User: The target is an RNase H type-1 domain-containing protein.

Target sequence: MVTGEGCWLVYADGASRGNPGPASIGAVIFDDKNRECHRISEPIGRATNNEAEYRAAIAGVEAALALGARHVELRMDSELVVRQLDSRYRVRNPGLKRLFARMKELRWRFASFRAVAIPRADNALADRLANQALDRSGA

Starting binder: MRTLFRRLRRQYRGMSPEEFIELMEEVVDDFQRRIAEAKGAGAEAEADRLEEEFEEFMNDFNNYRKNAGSPAYERWLLSQ

Modelled complex:
Amino acid sequence: MVTGEGCWLVYADGASRGNPGPASIGAVIFDDKNRECHRISEPIGRATNNEAEYRAAIAGVEAALALGARHVELRMDSELVVRQLDSRYRVRNPGLKRLFARMKELRWRFASFRAVAIPRADNALADRLANQALDRSGA
Amino acid sequence: MRTLFRRLRRQYRGMSPEEFIELMEEVVDDFQRRIAEAKGAGAEAEADRLEEEFEEFMNDFNNYRKNAGSPAYERWLLSQ
Repeated sequence: MVTGEGCWLVYADGASRGNPGPASIGAVIFDDKNRECHRISEPIGRATNNEAEYRAAIAGVEAALALGARHVELRMDSELVVRQLDSRYRVRNPGLKRLFARMKELRWRFASFRAVAIPRADNALADRLANQALDRSGA
Repeated sequence: MRTLFRRLRRQYRGMSPEEFIELMEEVVDDFQRRIAEAKGAGAEAEADRLEEEFEEFMNDFNNYRKNAGSPAYERWLLSQ
């Protein structure tokens, strides 16, 4: 009853201890009935902060797509990433351009996609998941 | 300190993390205002330069916001 009919929510957050440094991603996916259906908490090796945030967005959105979402709202506490995804700012860094291009490809897979900046306090679970992954890896 | 963010953190090293974050939010607002002004004036090269600086600044600032409660992180950052 939930596949592709309404808007799913993806909360995503990247973390890096050092910049670049040991990095991780966290994400939580809610279906269109506001039911949590997937979590991500993974180390990703070394990355800058912006790279980790893009990778978290990609992983969360990929999971939503695989689970059948047709309409997605991506929520992040990174104003930069959100404004780059909504075309208000250009992506300048070469490493981020590759990740941005992947996000553009993923957006075409959805009937609708939007990115929304949210306060850090409203992204607490994704933040905890990212930090837990770093803690487990010994970073 | 090579980046704007790191120079500012060192300049204000006596300021609490919470106060420093508030100050850096003002810098964010200033970047965004200046980018909008440059685009509105058709100053594309200036907008590009500001966006590049903003990208670098946010890379550091967002990292700081996620780590600012850690004394080890603060010591590491100030050693850079």

Expert: All structures and changes in binding here are computed predictions, with no measurement to confirm them.

User: Does N63->D disrupt the binder's association with the target?

Expert: Yes, association is predicted to be disrupted. N63, in binder helix 3, hydrogen-bonds to the backbone of target S16 and rests against N19 and N49. The aspartate design cannot be placed reliably, so its contacts are unknown, but losing the amide's hydrogen-bond donor may matter. The starting binder remains the working design.

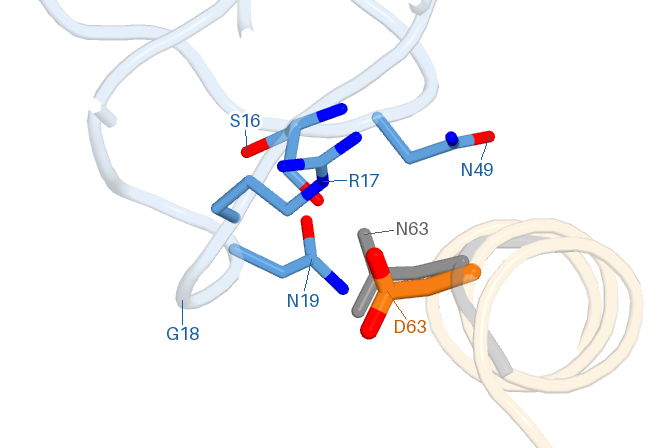
N63->D, with the old side chain gray, the new one orange, and target residues including S16, N19 and N49 blue. Throughout, dashed lines are the polar contacts of just the one model drawn; a bond that most other predictions lack is treated as absent in the text.

User: Does R65->K render the binder less effective at binding the target?

Expert: No, it is predicted to be about equally effective. In helix 3, arginine forms a salt bridge with target E79, whereas lysine lies against target R120. That bridge appears dispensable, but with no clear gain, R65 stays.

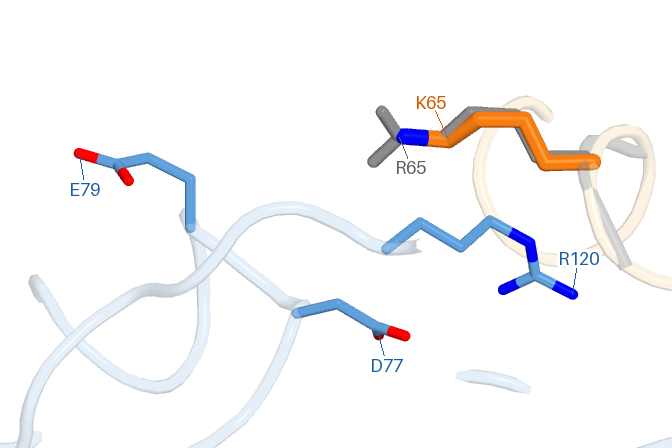
R65->K with target D77, E79 and R120.

User: True or false: with Q32->K, the binder no longer binds as well as the working design.

Expert: False; it is predicted to bind better. Q32, in helix 2, only grazes target R83 and Y89. Lysine packs against target E79 and R83 and forms a salt bridge with E79, which plausibly outweighs the repulsion from R83. K32 joins the working design.

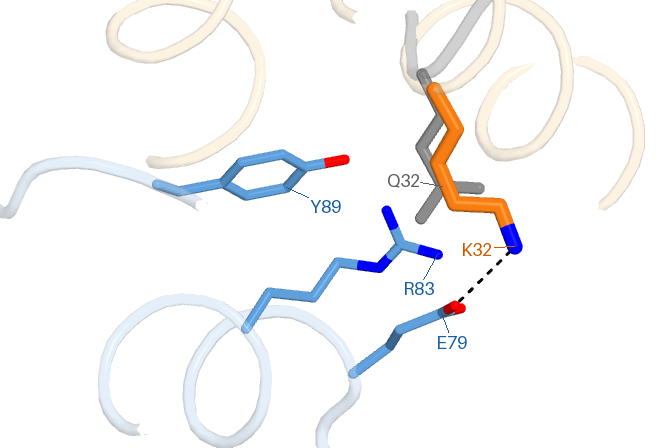
Q32->K with target E79, R83 and Y89.

User: Does K32->L disrupt the association?

Expert: No, the modelled association is essentially unaffected. Leucine gives up the bridge to target E79 and lies against R83 and Y89, while binder E52 and K66 lose some packing. Hydrophobic contact may compensate for the missing charge pair. K32 is retained.

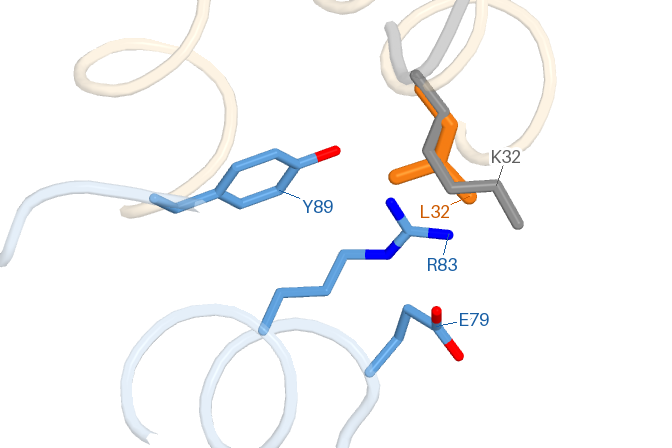
K32->L with target E79, R83 and Y89.

User: Does K66->R make the binder less effective?

Expert: Yes, far less effective in the prediction. From helix 3, K66 forms salt bridges with target D13 and E53 and hydrogen-bonds to the G14 backbone. No dependable arrangement emerges for the arginine design. Its broader charged group may fit this acidic site poorly, and K66 stays.

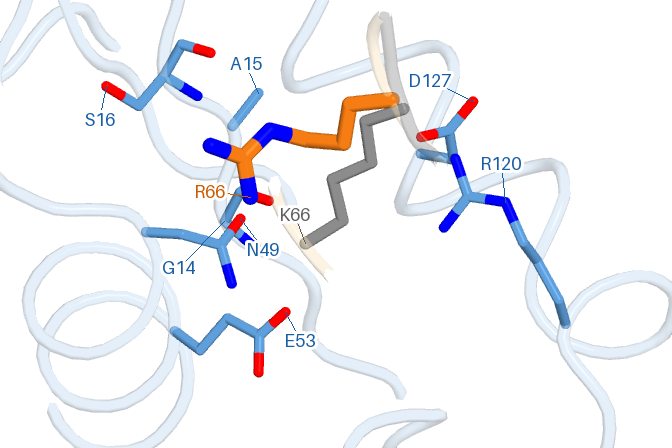
K66->R laid onto the earlier design's pose, with target G14, E53, R120 and D127.

User: True or false: with N59->D, the binder no longer matches the working design.

Expert: False; computed binding improves. Both residues, in helix 3, hydrogen-bond to the backbone of target N49 and N50. Aspartate adds a bond to target N19, and binder N63 gains one to the target's G18 backbone. N49 and N50 begin a helix, where exposed backbone NH groups probably favor a negative charge. D59 is carried forward.

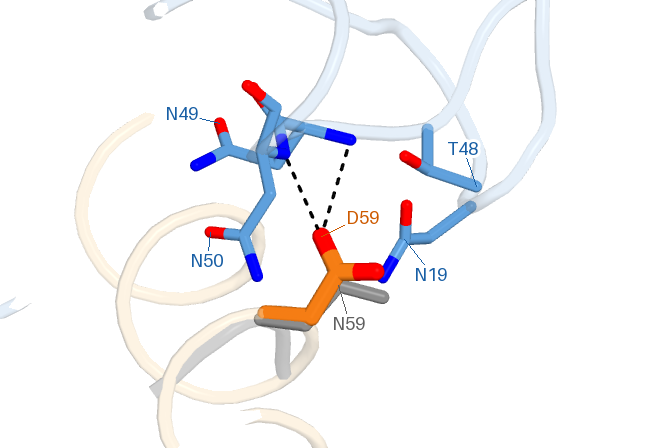
N59->D with target N19, T48, N49 and N50.

User: Does E52->D disrupt association with the target?

Expert: No, predicted association is about the same. Both side chains reach from helix 3 to lie against target R92, and aspartate adds a salt bridge to it. That may offer little because binder D48 already pairs with R92. The working design keeps E52.

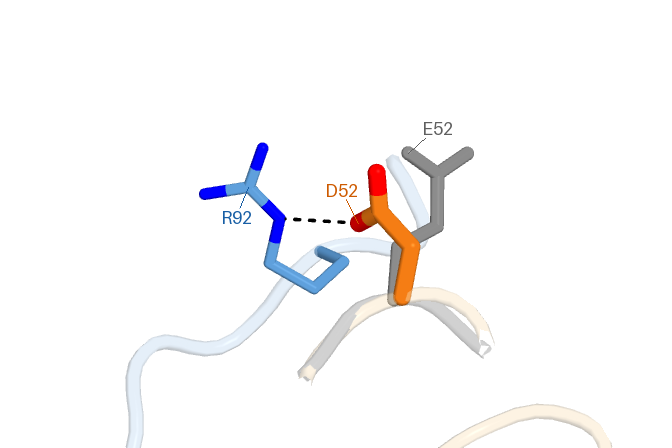
E52->D with target R92.

User: Does K39->Q render the binder less effective?

Expert: No, it is predicted to be more effective. Either residue, in helix 2, hydrogen-bonds to the backbone of target R88, and binder D59 loses its extra bond to target N19, so the contacts do not explain the gain. Removing a positive charge near an arginine-rich loop may help. Q39 is adopted.

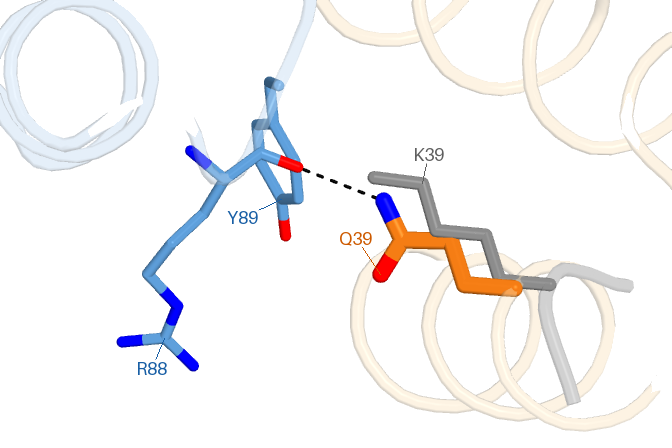
K39->Q with target R88 and Y89.

User: True or false: with D59->L, the binder no longer binds as well.

Expert: True, it is expected to bind far less well. Leucine's side chain cannot reproduce aspartate's hydrogen bonds to the backbone of target N49 and N50. The design has no trustworthy placement, so a mismatch with this polar site is only an inference. D59 stays.

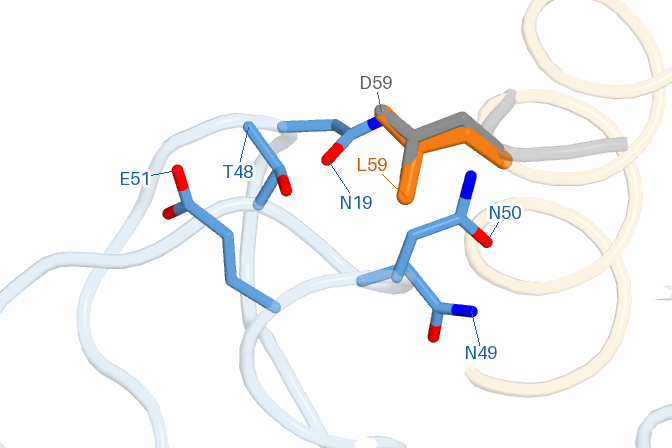
D59->L laid onto the earlier design's pose, with target N19, T48, N49 and N50.

User: With D59 and Q39 now in the binder, does K66->R disrupt association?

Expert: Yes, modelled association is disrupted. Arginine keeps lysine's links to target D13 and G14 and touches A15, but trades the salt bridge with E53 for one with D127. The position of the charge seems to matter, so K66 remains.

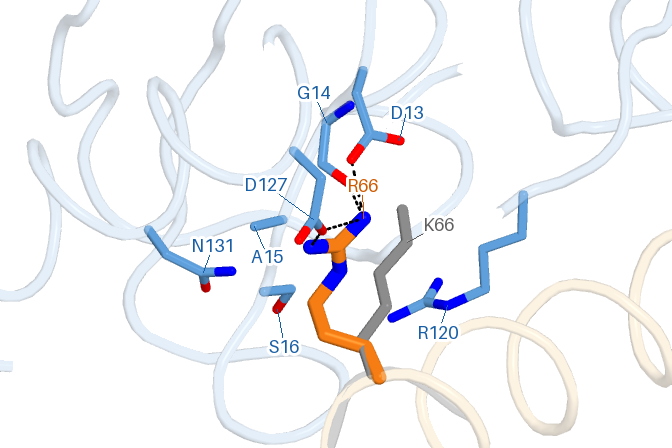
K66->R with target D13, G14, A15, R120 and D127.

User: Does A47->L leave the binder less effective?

Expert: No, more effective, by prediction. A47, in helix 3, has no stable target contact, and leucine only brushes target R90. Nearby, binder E44 gains a salt bridge with R90, and binder E51 shifts its packing from target Y89 to R90 and R92. The benefit may therefore be indirect, through how the helix meets this loop. L47 enters the working design.

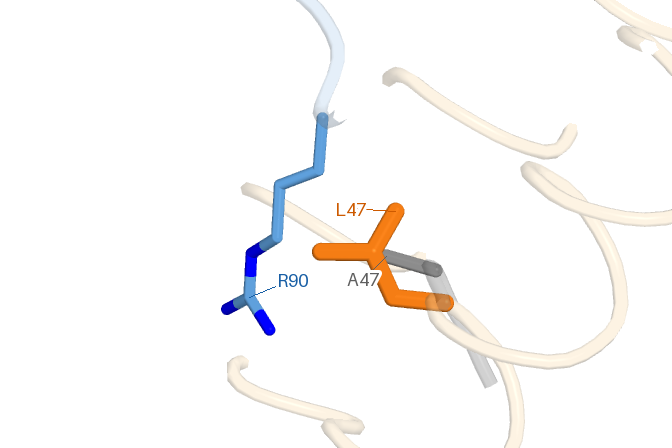
A47->L with target R90.

User: True or false: with D59->N, the binder falls short of the working design.

Expert: True, predicted binding is weaker. Asparagine keeps the bonds to target N49 and N50 and even adds one to N19, so that extra bond is unlikely to explain aspartate's earlier advantage. Binder R6, N63 and N67 each lose a hydrogen bond to the target backbone. This supports a preference for negative charge here, and D59 is kept.

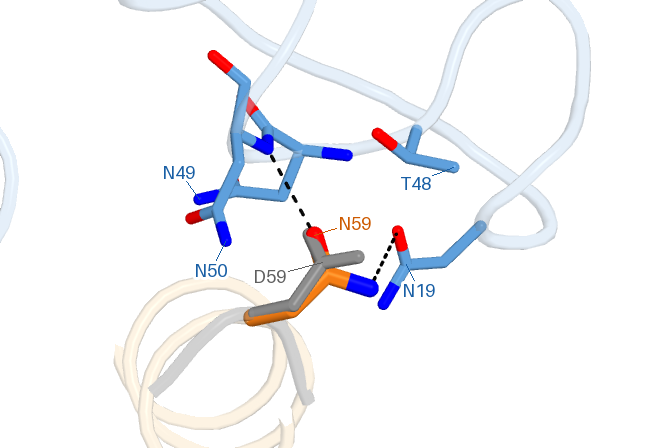
D59->N with target N19, T48, N49 and N50.

User: Does N63->F disrupt the binder's association?

Expert: Yes, it is computed to do so. Phenylalanine lies against target S16, G18, N19 and N49 but lacks asparagine's hydrogen bonds to the S16 and G18 backbone. Binder N67 also loses its bond to S16. Together with the aspartate design, this suggests that the site prefers a neutral amide. N63 stays.

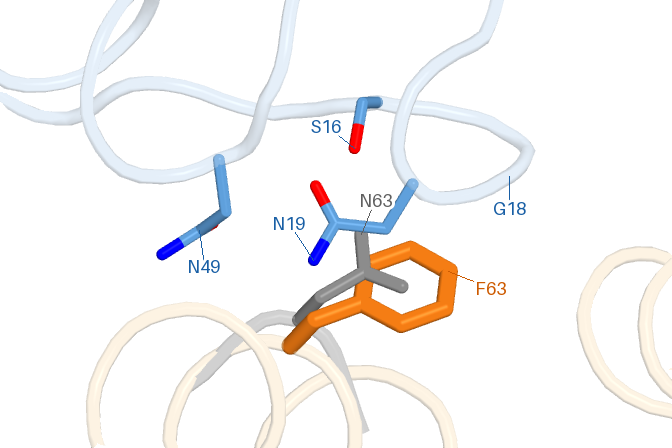
N63->F with target S16, G18, N19 and N49.

User: Does E55->L render the binder less effective?

Expert: Yes, it is predicted to be far less effective. E55, in helix 3, hydrogen-bonds to target Q84 and the backbone of R92 and N93, while its own backbone bonds to N50. Leucine still touches target L80, N93 and L96 but loses all those bonds, and binder E51 loses contacts with the same loop. Packing alone apparently cannot replace this network, so E55 remains.

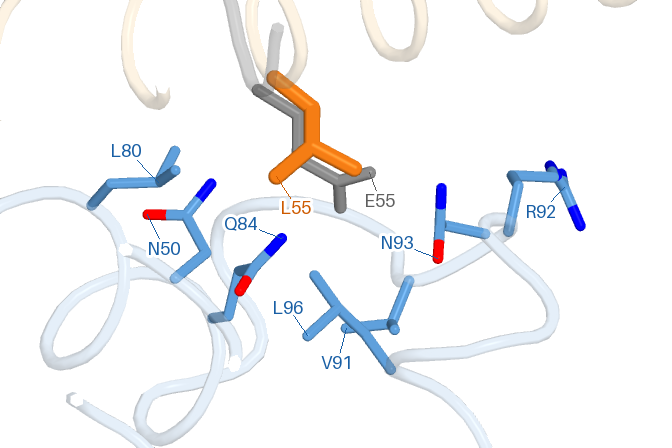
E55->L with target N50, L80, Q84, R92, N93 and L96.

User: True or false: with K66->A, the binder no longer binds as well.

Expert: True, it binds less well in the model. Alanine only skims target R120 and forfeits lysine's salt bridges to D13 and E53 and its bond to G14. The acidic site probably needs a long, positive partner. K66 is retained.

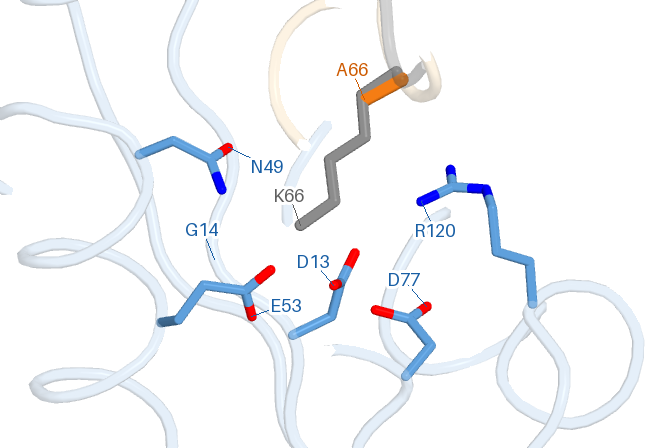
K66->A with target D13, G14, E53 and R120.

User: Does D60->E disrupt the association?

Expert: Yes, predicted association weakens. D60, in helix 3, hydrogen-bonds to target N19, whereas glutamate hardly meets it, and binder R6 loses its bond to the N19 backbone. With charge unchanged, the extra length is the likely problem. D60 stays.

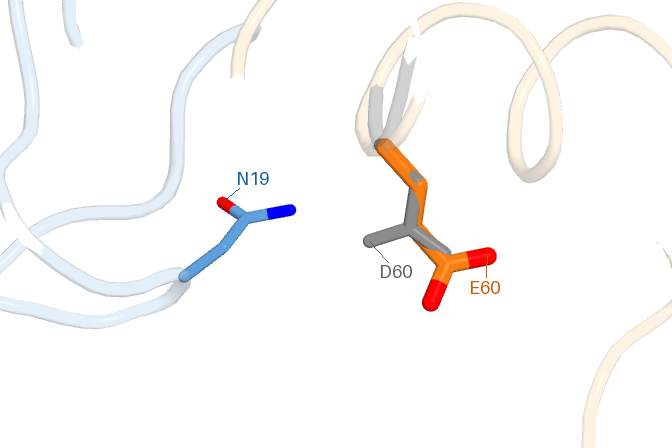
D60->E with target N19.

User: Does K32->R make the binder less effective?

Expert: No, it is expected to be about equally effective. Arginine loses lysine's packing against target E79 and R83 but preserves the E79 salt bridge, still near the positive R83. The position seems tolerant, and the working design keeps K32.

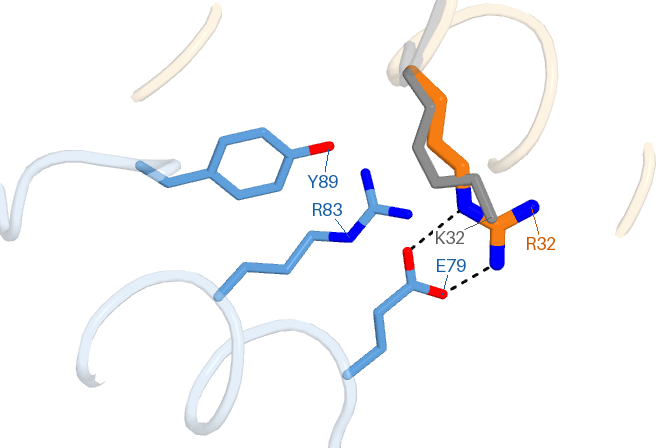
K32->R with target E79, R83 and Y89.

User: True or false: with N62->S, the binder no longer binds as well as the working design.

Expert: False; it is predicted to bind about as well. N62, in helix 3, makes only glancing contact with target N49 and S78, and serine just brushes N49. Neither seems to contribute much, and N62 stays.

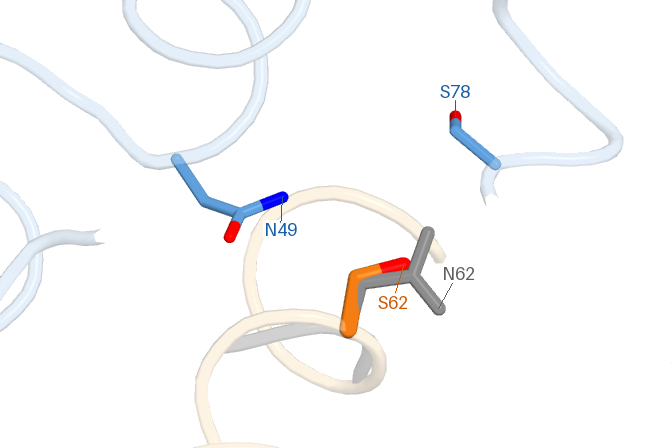
N62->S with target N49 and S78.

User: Which design is best overall?

Expert: The working design carrying the substitutions Q32->K, K39->Q, A47->L and N59->D. It is predicted to bind far better than the starting binder, and its interface is modelled with confidence.

Final sequence: MRTLFRRLRRQYRGMSPEEFIELMEEVVDDFKRRIAEAQGAGAEAELDRLEEEFEEFMDDFNNYRKNAGSPAYERWLLSQ

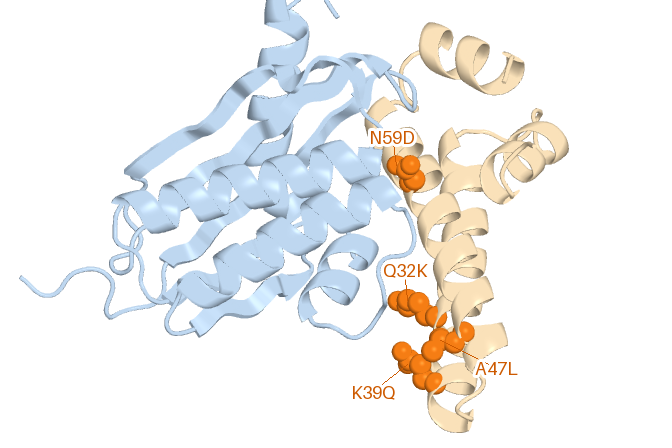
The final complex, with the target pale blue, the binder pale orange, and side chains that differ from the start as orange spheres.

User: What does this target want from a binder?

Expert: The predictions favor precisely fitted polar side chains along binder helix 3. Glutamate at 55 ties into target Q84 and the backbone of R92 and N93, and aspartate at 59 meets the start of the target helix at N49 and N50. A short aspartate at 60 suits target N19, asparagine at 63 bonds to the backbone of S16 and G18, and lysine at 66 pairs with D13 and E53.

Around that core, they favor glutamine over lysine at binder 39 and leucine over alanine at 47, both beside the target's arginine-rich loop. At binder 32, lysine improves on glutamine, with arginine or leucine serving about as well. Positions 52, 62 and 65 tolerate the conservative substitutions tried.

The predictions argue against hydrophobic replacements at binder 55, 59 and 63, and against trimming 66 to alanine. Even close relatives lower predicted binding in this core: asparagine at 59, glutamate at 60, aspartate at 63 and arginine at 66.